# Antibody recognition of a PilZ protein

The target was the pilus assembly protein PilZ from an unclassified Candidatus Omnitrophota bacterium. Its site spanned several strands and adjoining loops, where hydrophobic side chains lay among charged, mostly acidic ones.

Target sequence: MAQERREFHRVPQQFEVQYRLAGQMAASWHPAVTLNLSAAGVRMATDESLENDASVELKLQLPNSPQPLVVHGRVIWSQLQASGVCEIGVAFVDQSPEQQLHLDTLVQFLRKNV

Starting antibody Fv: VH: QVQLQQSGAELSKPGASVKMSCKASGYTSPSPIMHWIKQRPGQGLEWIGYIELHNGKVEYNQNFKDKATLTADKSSSTAYMELSSLTSEDSAVYYCARRFLSEDYWGQGTTLTVSS VL: DIQLTQSPSSLAVSAGDNVTMSCKSSQSLQSEGSPLNYLAWYQQKPGQSPKLLIYWGSKRFSGVPDRFTGSGSGTDFTLTISRVQVEDLAIYYCHQYLTTPTFGGGTKLEIK

Computed backbone of the complex, before any changes:
């Protein structure tokens, strides 16, 4: 059985997101800005470092909808730059088929300006 | 509601050292980064370095690597900067700052005067 | 280190005027794989600490009036202030945070 590898196109559009550590429903949402986004993950910049393999929730604003999309992610890498900006790579994990459809739709919408 | 309170003005002699503080309160970030900036009278801004308050990780501007030492006390949310081997060129206002995205907070500044 | 050159060094205008000031970088301030520009604008009024106006080149910081506009990309950036008000008297600094952070020399704005 061959593994099918989906190709996820990255959209290099600035997009504000919010994140927090998973399982902390009372925790405040912290802002970040995307450097790029795909249906499989996000590269973002923020003002704090996160540990590799940390579980996070990401709140994504959907176009044409007042309801945000909240997805789970895992920190793949975190790099604190000499400037004090922290770049973080997050892989989306454990999304439902409905969440995956919303992610695909969001990425498709952002690419529509091409 | 975030506040950065800096220690009071300092008068020092050439060759001495001085340690100034910046106490943070009301912040919500779990791992805040504190920047230090120098401004000589009538002149622009110079970045000195940063410290990550929760783990003490530092990064310095090379021009200040032998002049400034940044430390932090996580339990009191206080950052410190020590300036060594003072000269008249060190006379300036020194700011601590939190700068990025949802936060832009600066301390009131600490004025250092170095005179013989 | 990335050098930022601001122009003009100073200007004086009447209230209600529109003003434009420039910041030129010795290197591109765009990150690889992203359209983001690692450029901010600060306002410093006499006797006060600097305050953030614009970051990421064009993003207005929370609470900043919409008459402040950041534009440009790569190496050339502009701060525009429409309908200048008396309280806009300040020195304006550009600042890059792509590499070792640096500031421009400032543009002093005076109101007649």
């Amino acid at each position: 059985m061959a593994q099918e590898r989906r190709e996820f196109h990255r959209v290099p559009q600035q997009f504000e997101v919010q994140y927090r550590l998973a399982g902390q429903m009372a925790a405040s949402w912290h802002p970040a800005v995307t450097l790029n986004l795909s249906a499989a993950g996000v590269r973002m910049a923020t003002d704090e470092s996160l540990e590799n393999d940390a579980s996070v929730e990401l709140k994504l604003q959907l176009p044409n909808s007042p309801q945000p999309l909240v997805v789970h992610g895992r920190v793949i890498w975190s790099q604190l730059q000499a400037s004090g900006v922290c770049e973080i790579g997050v892989a989306f994990v454990d999304q439902s088929p409905e969440q995956q459809l919303h992610l695909d739709t969001l990425v498709q919408f952002l690419r529509k300006n091409v | 509601q975030v506040q950065l309170q800096q220690s009071g003005a300092e008068l020092s002699k050439p060759g001495a050292s001085v340690k100034m503080s910046c106490k943070a309160s009301g912040y919500t970030s779990p791992s805040p980064i504190m920047h230090w900036i120098k401004q000589r009278p009538g002149q622009g801004l110079e970045w000195i370095g940063y410290i990550e308050l929760h783990n003490g990780k530092v990064e310095y501007n090379q021009n200040f690597k032998d002049k400034a030492t940044l430390t932090a006390d996580k339990s009191s949310s206080t950052a410190y900067m020590e300036l060594s081997s003072l000269t008249s060129e060190d006379s300036a206002v020194y700011y601590c700052a939190r700068r990025f995205l949802s936060e832009d907070y600066w301390g009131q500044g600490t004025t250092l005067t170095v005179s013989s | 280190d990335i050098q930022l050159t601001q122009s003009p060094s100073s200007l004086a205008v009447s209230a209600g005027d529109n003003v434009t000031m420039s910041c030129k970088s010795s290197q591109s301030l765009q990150s690889e794989g992203s359209p983001l520009n690692y450029l901010a604008w600060y306002q410093q009024k006499p006797g006060q600490s600097p305050k953030l106006l614009i970051y990421w080149g064009s993003k207005r910081f929370s609470g900043v009036p919409d008459r402040f506009t950041g534009s440009g990309s790569g190496t050339d950036f502009t701060l525009t202030i429409s309908r200048v008000q008396v309280e806009d008297l300040a020195i304006y600094y550009c600042h890059q945070y792509l590499t070792t952070p640096t500031f421009g020399g400032g543009t002093k704005l005076e109101i007649k």

All structures and binding outcomes here were computed, and none came from an assay. Numbering is sequential along each chain, not by an antibody scheme.

Initially, the heavy chain met target Asp47, Glu48 and Leu80, while the light chain covered target Val33, Leu35 and Glu87. Each variant was made from, and compared with, the best design so far, called the parent.

## Heavy-chain K57H + light-chain S34G + Y38K

The modelled interface deteriorated sharply. In the parent, these positions had respectively touched target Leu80 and hydrogen-bonded to the Leu35 backbone and Glu87. The variant could not be placed reliably, and no single swap could be blamed.

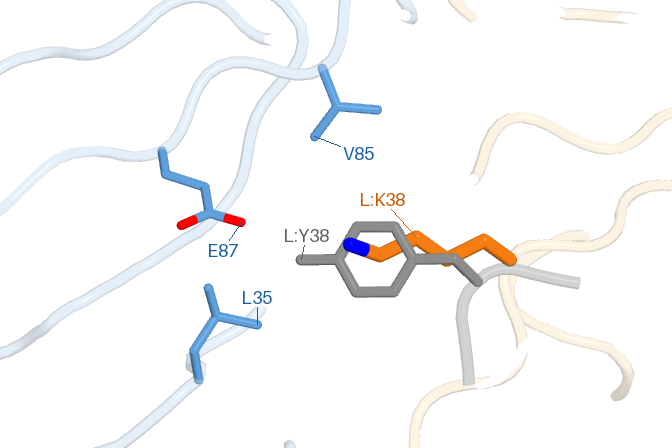
Light-chain Y38K, with the old side chain gray, the new one orange, and target Leu35, Val85 and Glu87 blue. Only one of the repeated predictions is pictured each time, with dashes for its possible hydrogen bonds; a bond that most other predictions lack is treated as absent in the text.

## Heavy-chain E59L + F100Y + light-chain W56S

The calculation was indifferent, and the parent stayed. Heavy-chain Leu59 still met target Ala82, while Tyr100 traded target Thr46 and Asp47 for Val85. Light-chain Ser56 gave up tryptophan's packing on target Val33 and Ala45, a loss apparently minor or offset.

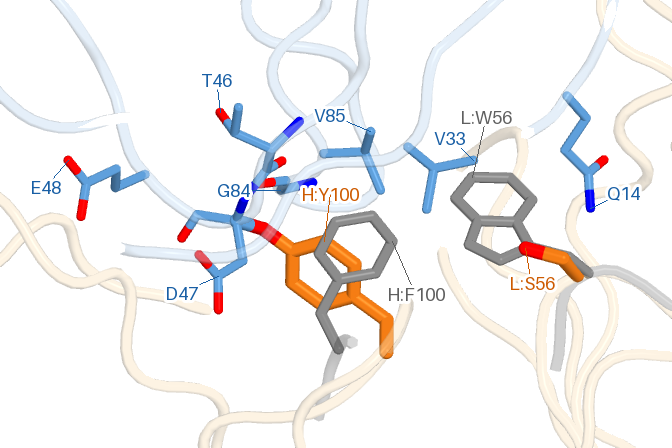
Heavy-chain F100Y and light-chain W56S with target Val33, Asp47 and Val85.

## Heavy-chain E59D + light-chain L36F + Y38S

This variant was strongly disfavored by the calculation and gave no dependable complex. Light-chain Leu36 had rested against target Gln14 and Leu35, and Tyr38 had bonded to target Glu87. Enlarging one while shrinking the other may have spoiled the fit of CDR-L1.

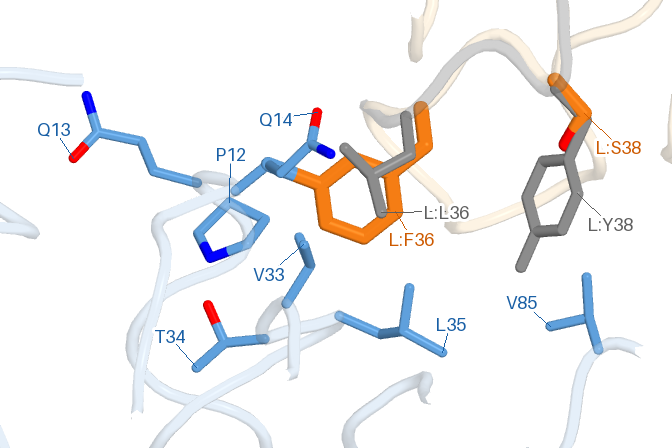
Light-chain L36F + Y38S with target Gln14, Val33 and Leu35.

## Heavy-chain E52I + light-chain Y97H + T99F

These swaps were computed to be highly unfavorable. Isoleucine could not reproduce the hydrogen bond from heavy-chain Glu52 to target Ser49, and CDR-L3 lost the tyrosine that had lain against target Val85. Without a trustworthy structure, the cause remained uncertain.

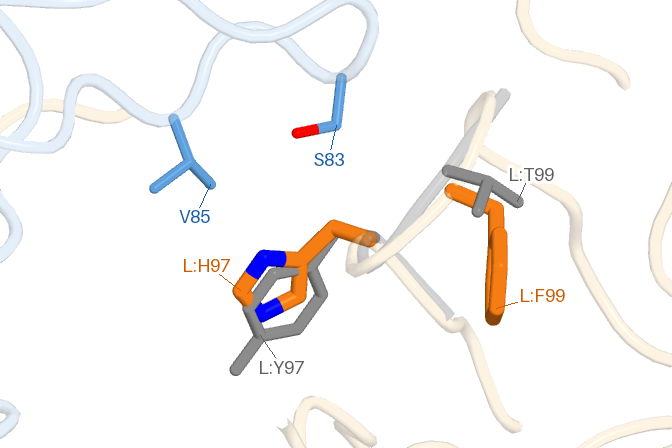
Light-chain Y97H + T99F, laid onto the parent's pose, with target Ser83 and Val85.

## Heavy-chain S29F

The modelled interface fared about the same, so the swap was not kept. This CDR-H1 position exchanged a hydrogen bond to target Glu48 for packing against His30, suggesting that the bond was replaceable.

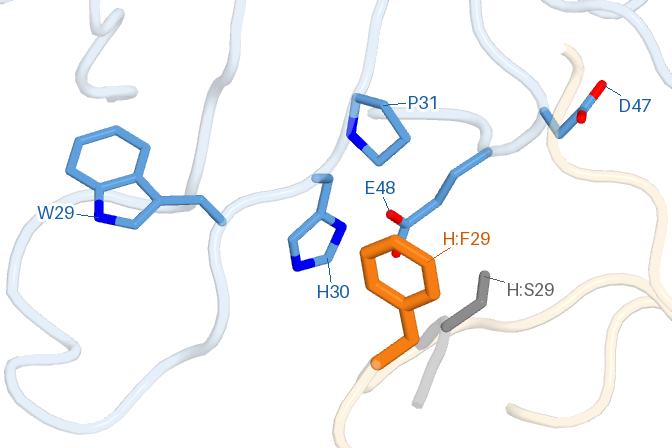
Heavy-chain S29F with target His30 and Glu48.

## Light-chain E32P + P35N + Y38F

The modelled interface improved, and this variant became the parent. Within CDR-L1, Pro32 preserved a backbone hydrogen bond to target Arg43. Asn35 formed a backbone-to-backbone hydrogen bond with target Pro12, where proline had only packed. Unlike proline, asparagine has a backbone NH to donate.

Light-chain Phe38, lacking a hydroxyl, gave up the bond to target Glu87 and settled against Leu35, a suitable partner for a nonpolar ring. The three contributions could not be separated.

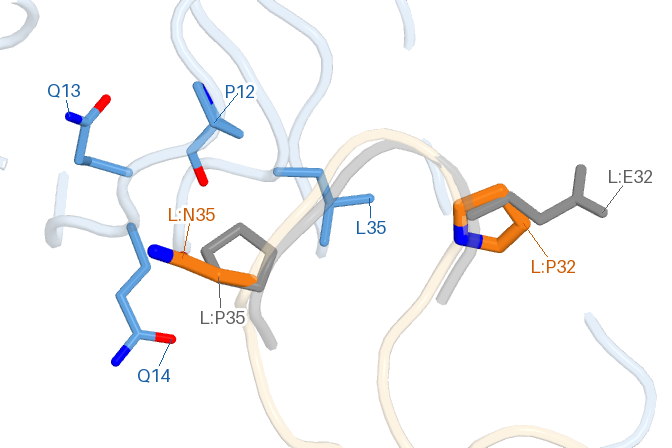
Light-chain E32P + P35N with target Pro12, Gln14 and Leu35.

## Light-chain S34H + F38K + T99D

The calculation heavily disfavored this combination, leaving its placement unresolved. Light-chain Ser34 had bonded to the backbone of target Leu35, and Phe38 had packed against that residue. A bulky histidine or charged lysine may have suited this spot poorly.

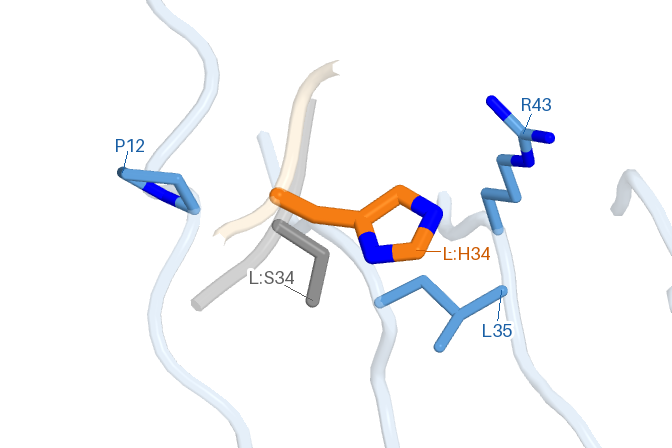
Light-chain S34H with target Pro12, Leu35 and Arg43.

## Heavy-chain S31M + light-chain G33E + Y55F

The variant was computed to be unfavorable. Heavy-chain Met31 gained packing on target Ser49 and Glu51. Light-chain Glu33, replacing a glycine that had hardly engaged, formed a salt bridge with target Arg43 but approached the like-charged Glu87. Neighboring CDR-L1 residues lost hydrogen bonds to target Arg43 and Leu35, so repulsion and loop disturbance plausibly outweighed the gains.

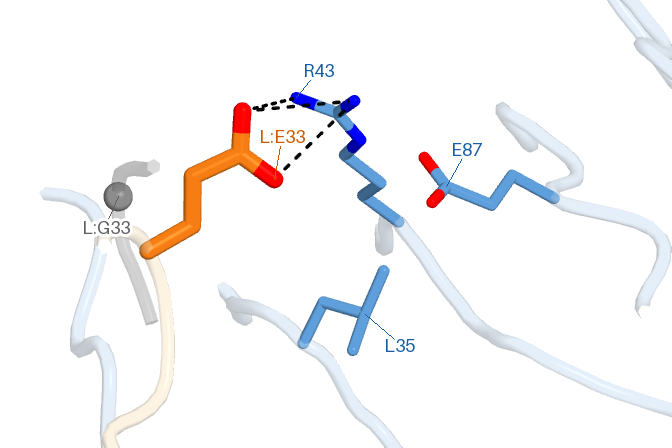
Light-chain G33E with target Leu35, Arg43 and Glu87.

## Heavy-chain R98E + light-chain L36Q + T99S

Here the modelled interface deteriorated. Reversing the charge of heavy-chain Arg98 in CDR-H3 removed its salt bridge with target Asp47. Light-chain Gln36 gained a hydrogen bond to target Gln14 but lost leucine's hydrophobic contact with Val33. Either loss could have mattered.

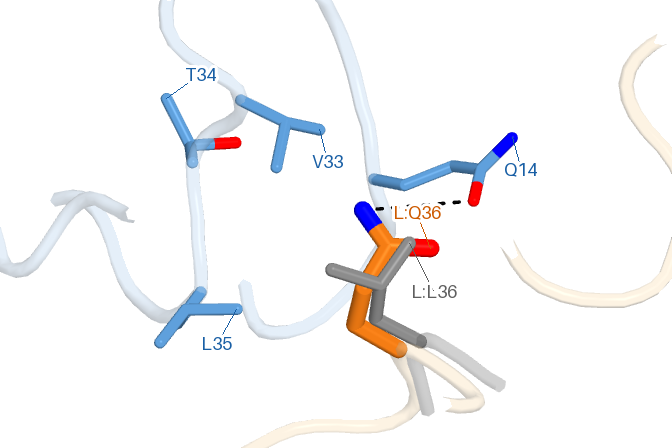
Light-chain L36Q with target Gln14, Val33 and Leu35.

## Heavy-chain S29F + light-chain G33P + S34L

This set was computed to be very unfavorable, and no credible arrangement emerged. Because S29F alone had been neutral in an earlier parent, suspicion fell on CDR-L1. Proline would restrict its backbone, and leucine lacked serine's hydroxyl for bonding to target Leu35.

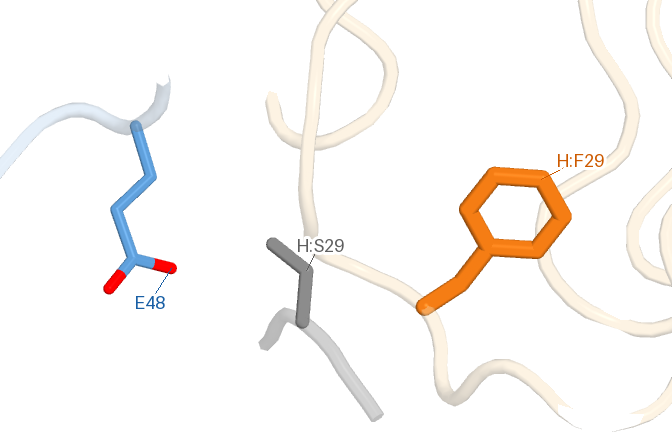
Heavy-chain S29F, laid onto the parent's pose, with target Glu48.

## Heavy-chain S102I + light-chain W56Y + P101Y

The modelled interface deteriorated severely. Light-chain Trp56 had contacted target Val33, and Pro101 had sat against target Ser83. Since serine had been tolerated at position 56, crowding by light-chain Tyr101 was one possible cause, though no reliable structure supported it.

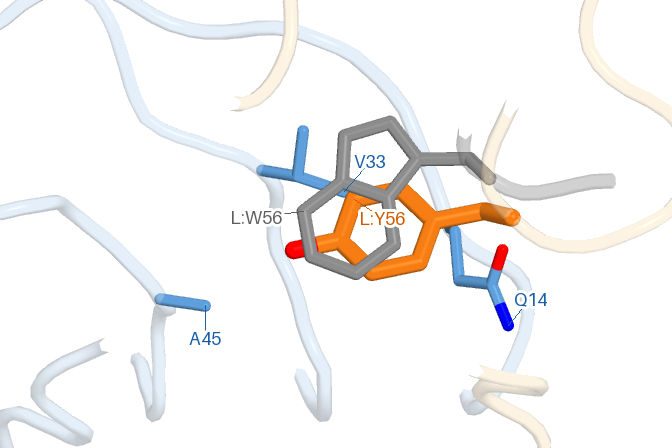
Light-chain W56Y with target Gln14, Val33 and Ala45.

## Light-chain S31R

This single swap was strongly favored by the calculation and was carried forward. Serine had hydrogen-bonded to target Arg43. Arginine instead lay against target Leu35 and Glu87 and formed a salt bridge with the latter. Packing also grew elsewhere, at target Pro12, Ala45 and Leu80.

The long, positively tipped side chain apparently suited a place where hydrophobic surface adjoined an acid. The gain came despite the nearby like charge of target Arg43 and the loss of other contacts, including the heavy-chain Arg98 salt bridge and the light-chain Pro32 hydrogen bond.

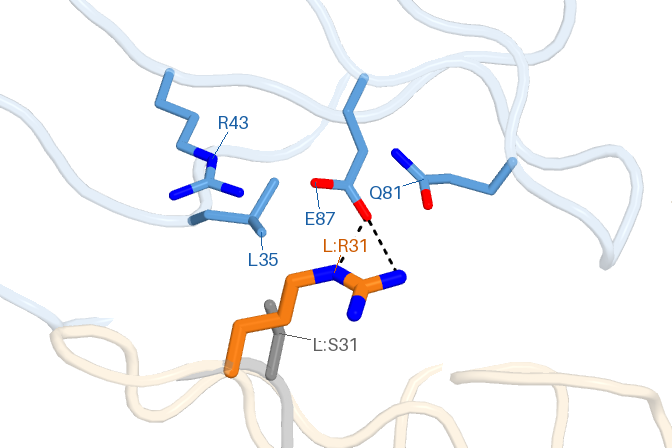
Light-chain S31R with target Leu35, Arg43 and Glu87.

## Heavy-chain I33T + E52Q + light-chain L36V

These swaps were computed to be neutral and were not retained. Heavy-chain Thr33 lost isoleucine's contacts with target Leu80 and Gly84, while Gln52 still met Leu80. Light-chain Val36 kept leucine's partners, and new CDR-L1 hydrogen bonds to target Pro12, Gln13 and Asn36 may have balanced the lost packing.

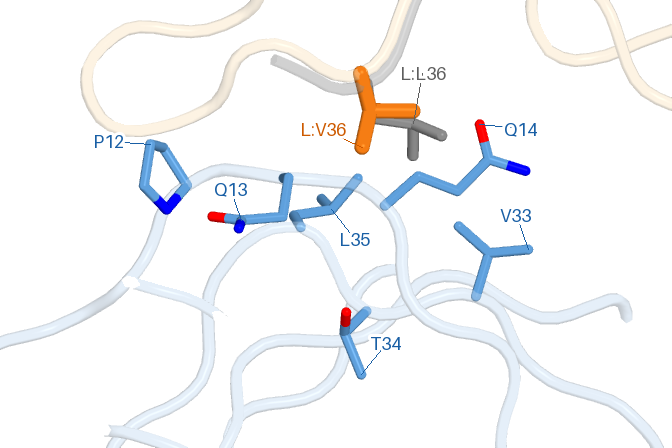
Light-chain L36V with target Gln14, Val33 and Leu35.

## Heavy-chain K57I

The calculation showed no preference, leaving the parent in place. This CDR-H2 lysine no longer made a steady contact, and isoleucine only grazed target Leu80, suggesting a peripheral position.

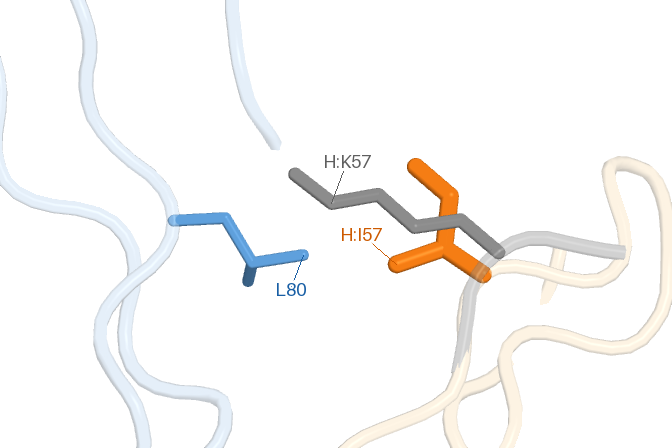
Heavy-chain K57I with target Leu80.

## Heavy-chain P32Y + E52Q + F100L

The calculation favored this variant, which became the parent. In CDR-H3, Leu100 packed against target Asp47, which phenylalanine had only brushed. Heavy-chain Gln52 kept glutamate's contact with target Leu80, and position 32 made no steady contact before or after.

A closer fit or less negative charge facing an acidic site may have helped. However, E52Q had also appeared in a neutral variant, and the contacts did not settle the cause.

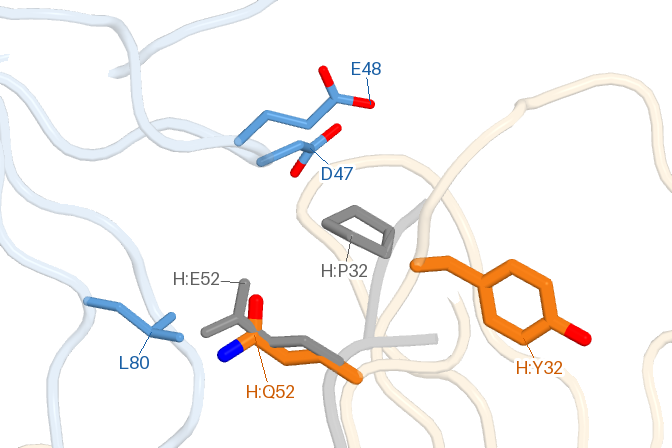
Heavy-chain P32Y + E52Q with target Asp47, Glu48 and Leu80.

## Heavy-chain S102N

The modelled interface held level, and the swap was dropped. Asparagine in CDR-H3 rested against target Pro31, which serine had scarcely reached, but the added contact brought no predicted benefit.

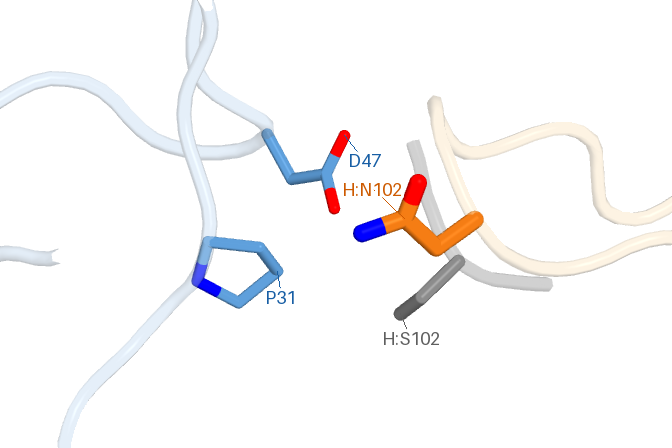
Heavy-chain S102N with target Pro31 and Asp47.

## The resulting design

The best design combined heavy-chain P32Y + E52Q + F100L with light-chain S31R + E32P + P35N + Y38F. The calculation favored it greatly over the start and predicted its interface with confidence.

Final sequences: VH: QVQLQQSGAELSKPGASVKMSCKASGYTSPSYIMHWIKQRPGQGLEWIGYIQLHNGKVEYNQNFKDKATLTADKSSSTAYMELSSLTSEDSAVYYCARRLLSEDYWGQGTTLTVSS VL: DIQLTQSPSSLAVSAGDNVTMSCKSSQSLQRPGSNLNFLAWYQQKPGQSPKLLIYWGSKRFSGVPDRFTGSGSGTDFTLTISRVQVEDLAIYYCHQYLTTPTFGGGTKLEIK

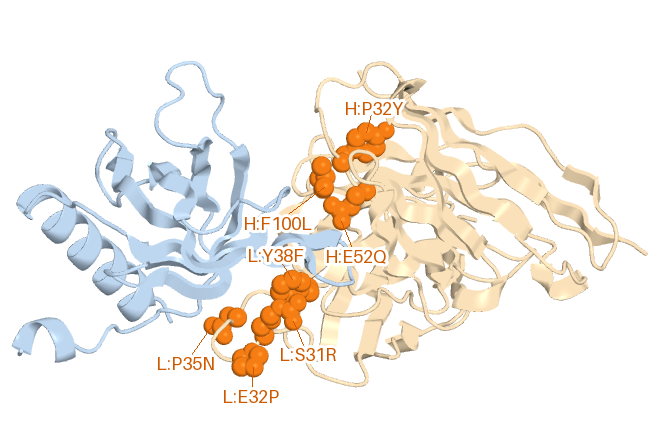
The final complex, with the target pale blue, the binder pale orange and the side chains that differ from the start as orange spheres.

## What this target wants from a binder

The predictions favored a CDR-L1 fitted around target Leu35. The clearest preference was for arginine at light-chain position 31, pairing with target Glu87. Evidence from combined swaps pointed to light-chain glycine at 33, a small hydrogen-bonding serine at 34, asparagine at 35, an aliphatic residue at 36 and an aromatic ring at 38.

On the other side, heavy-chain Ile33, Tyr50 and Gln52 supplied uncharged packing around target Leu80, and heavy-chain Leu100 and Leu101 met target Asp47. Light-chain Trp56 covered target Val33 and Ala45, while light-chain Lys59 paired with target Glu16.

The calculation disfavored variants that replaced light-chain Ser34, removed the ring at light-chain 38, or put an acid at light-chain 33 or heavy-chain 98, although each change came with others. A new contact alone was no assurance of stronger predicted binding, particularly when it displaced existing hydrogen bonds.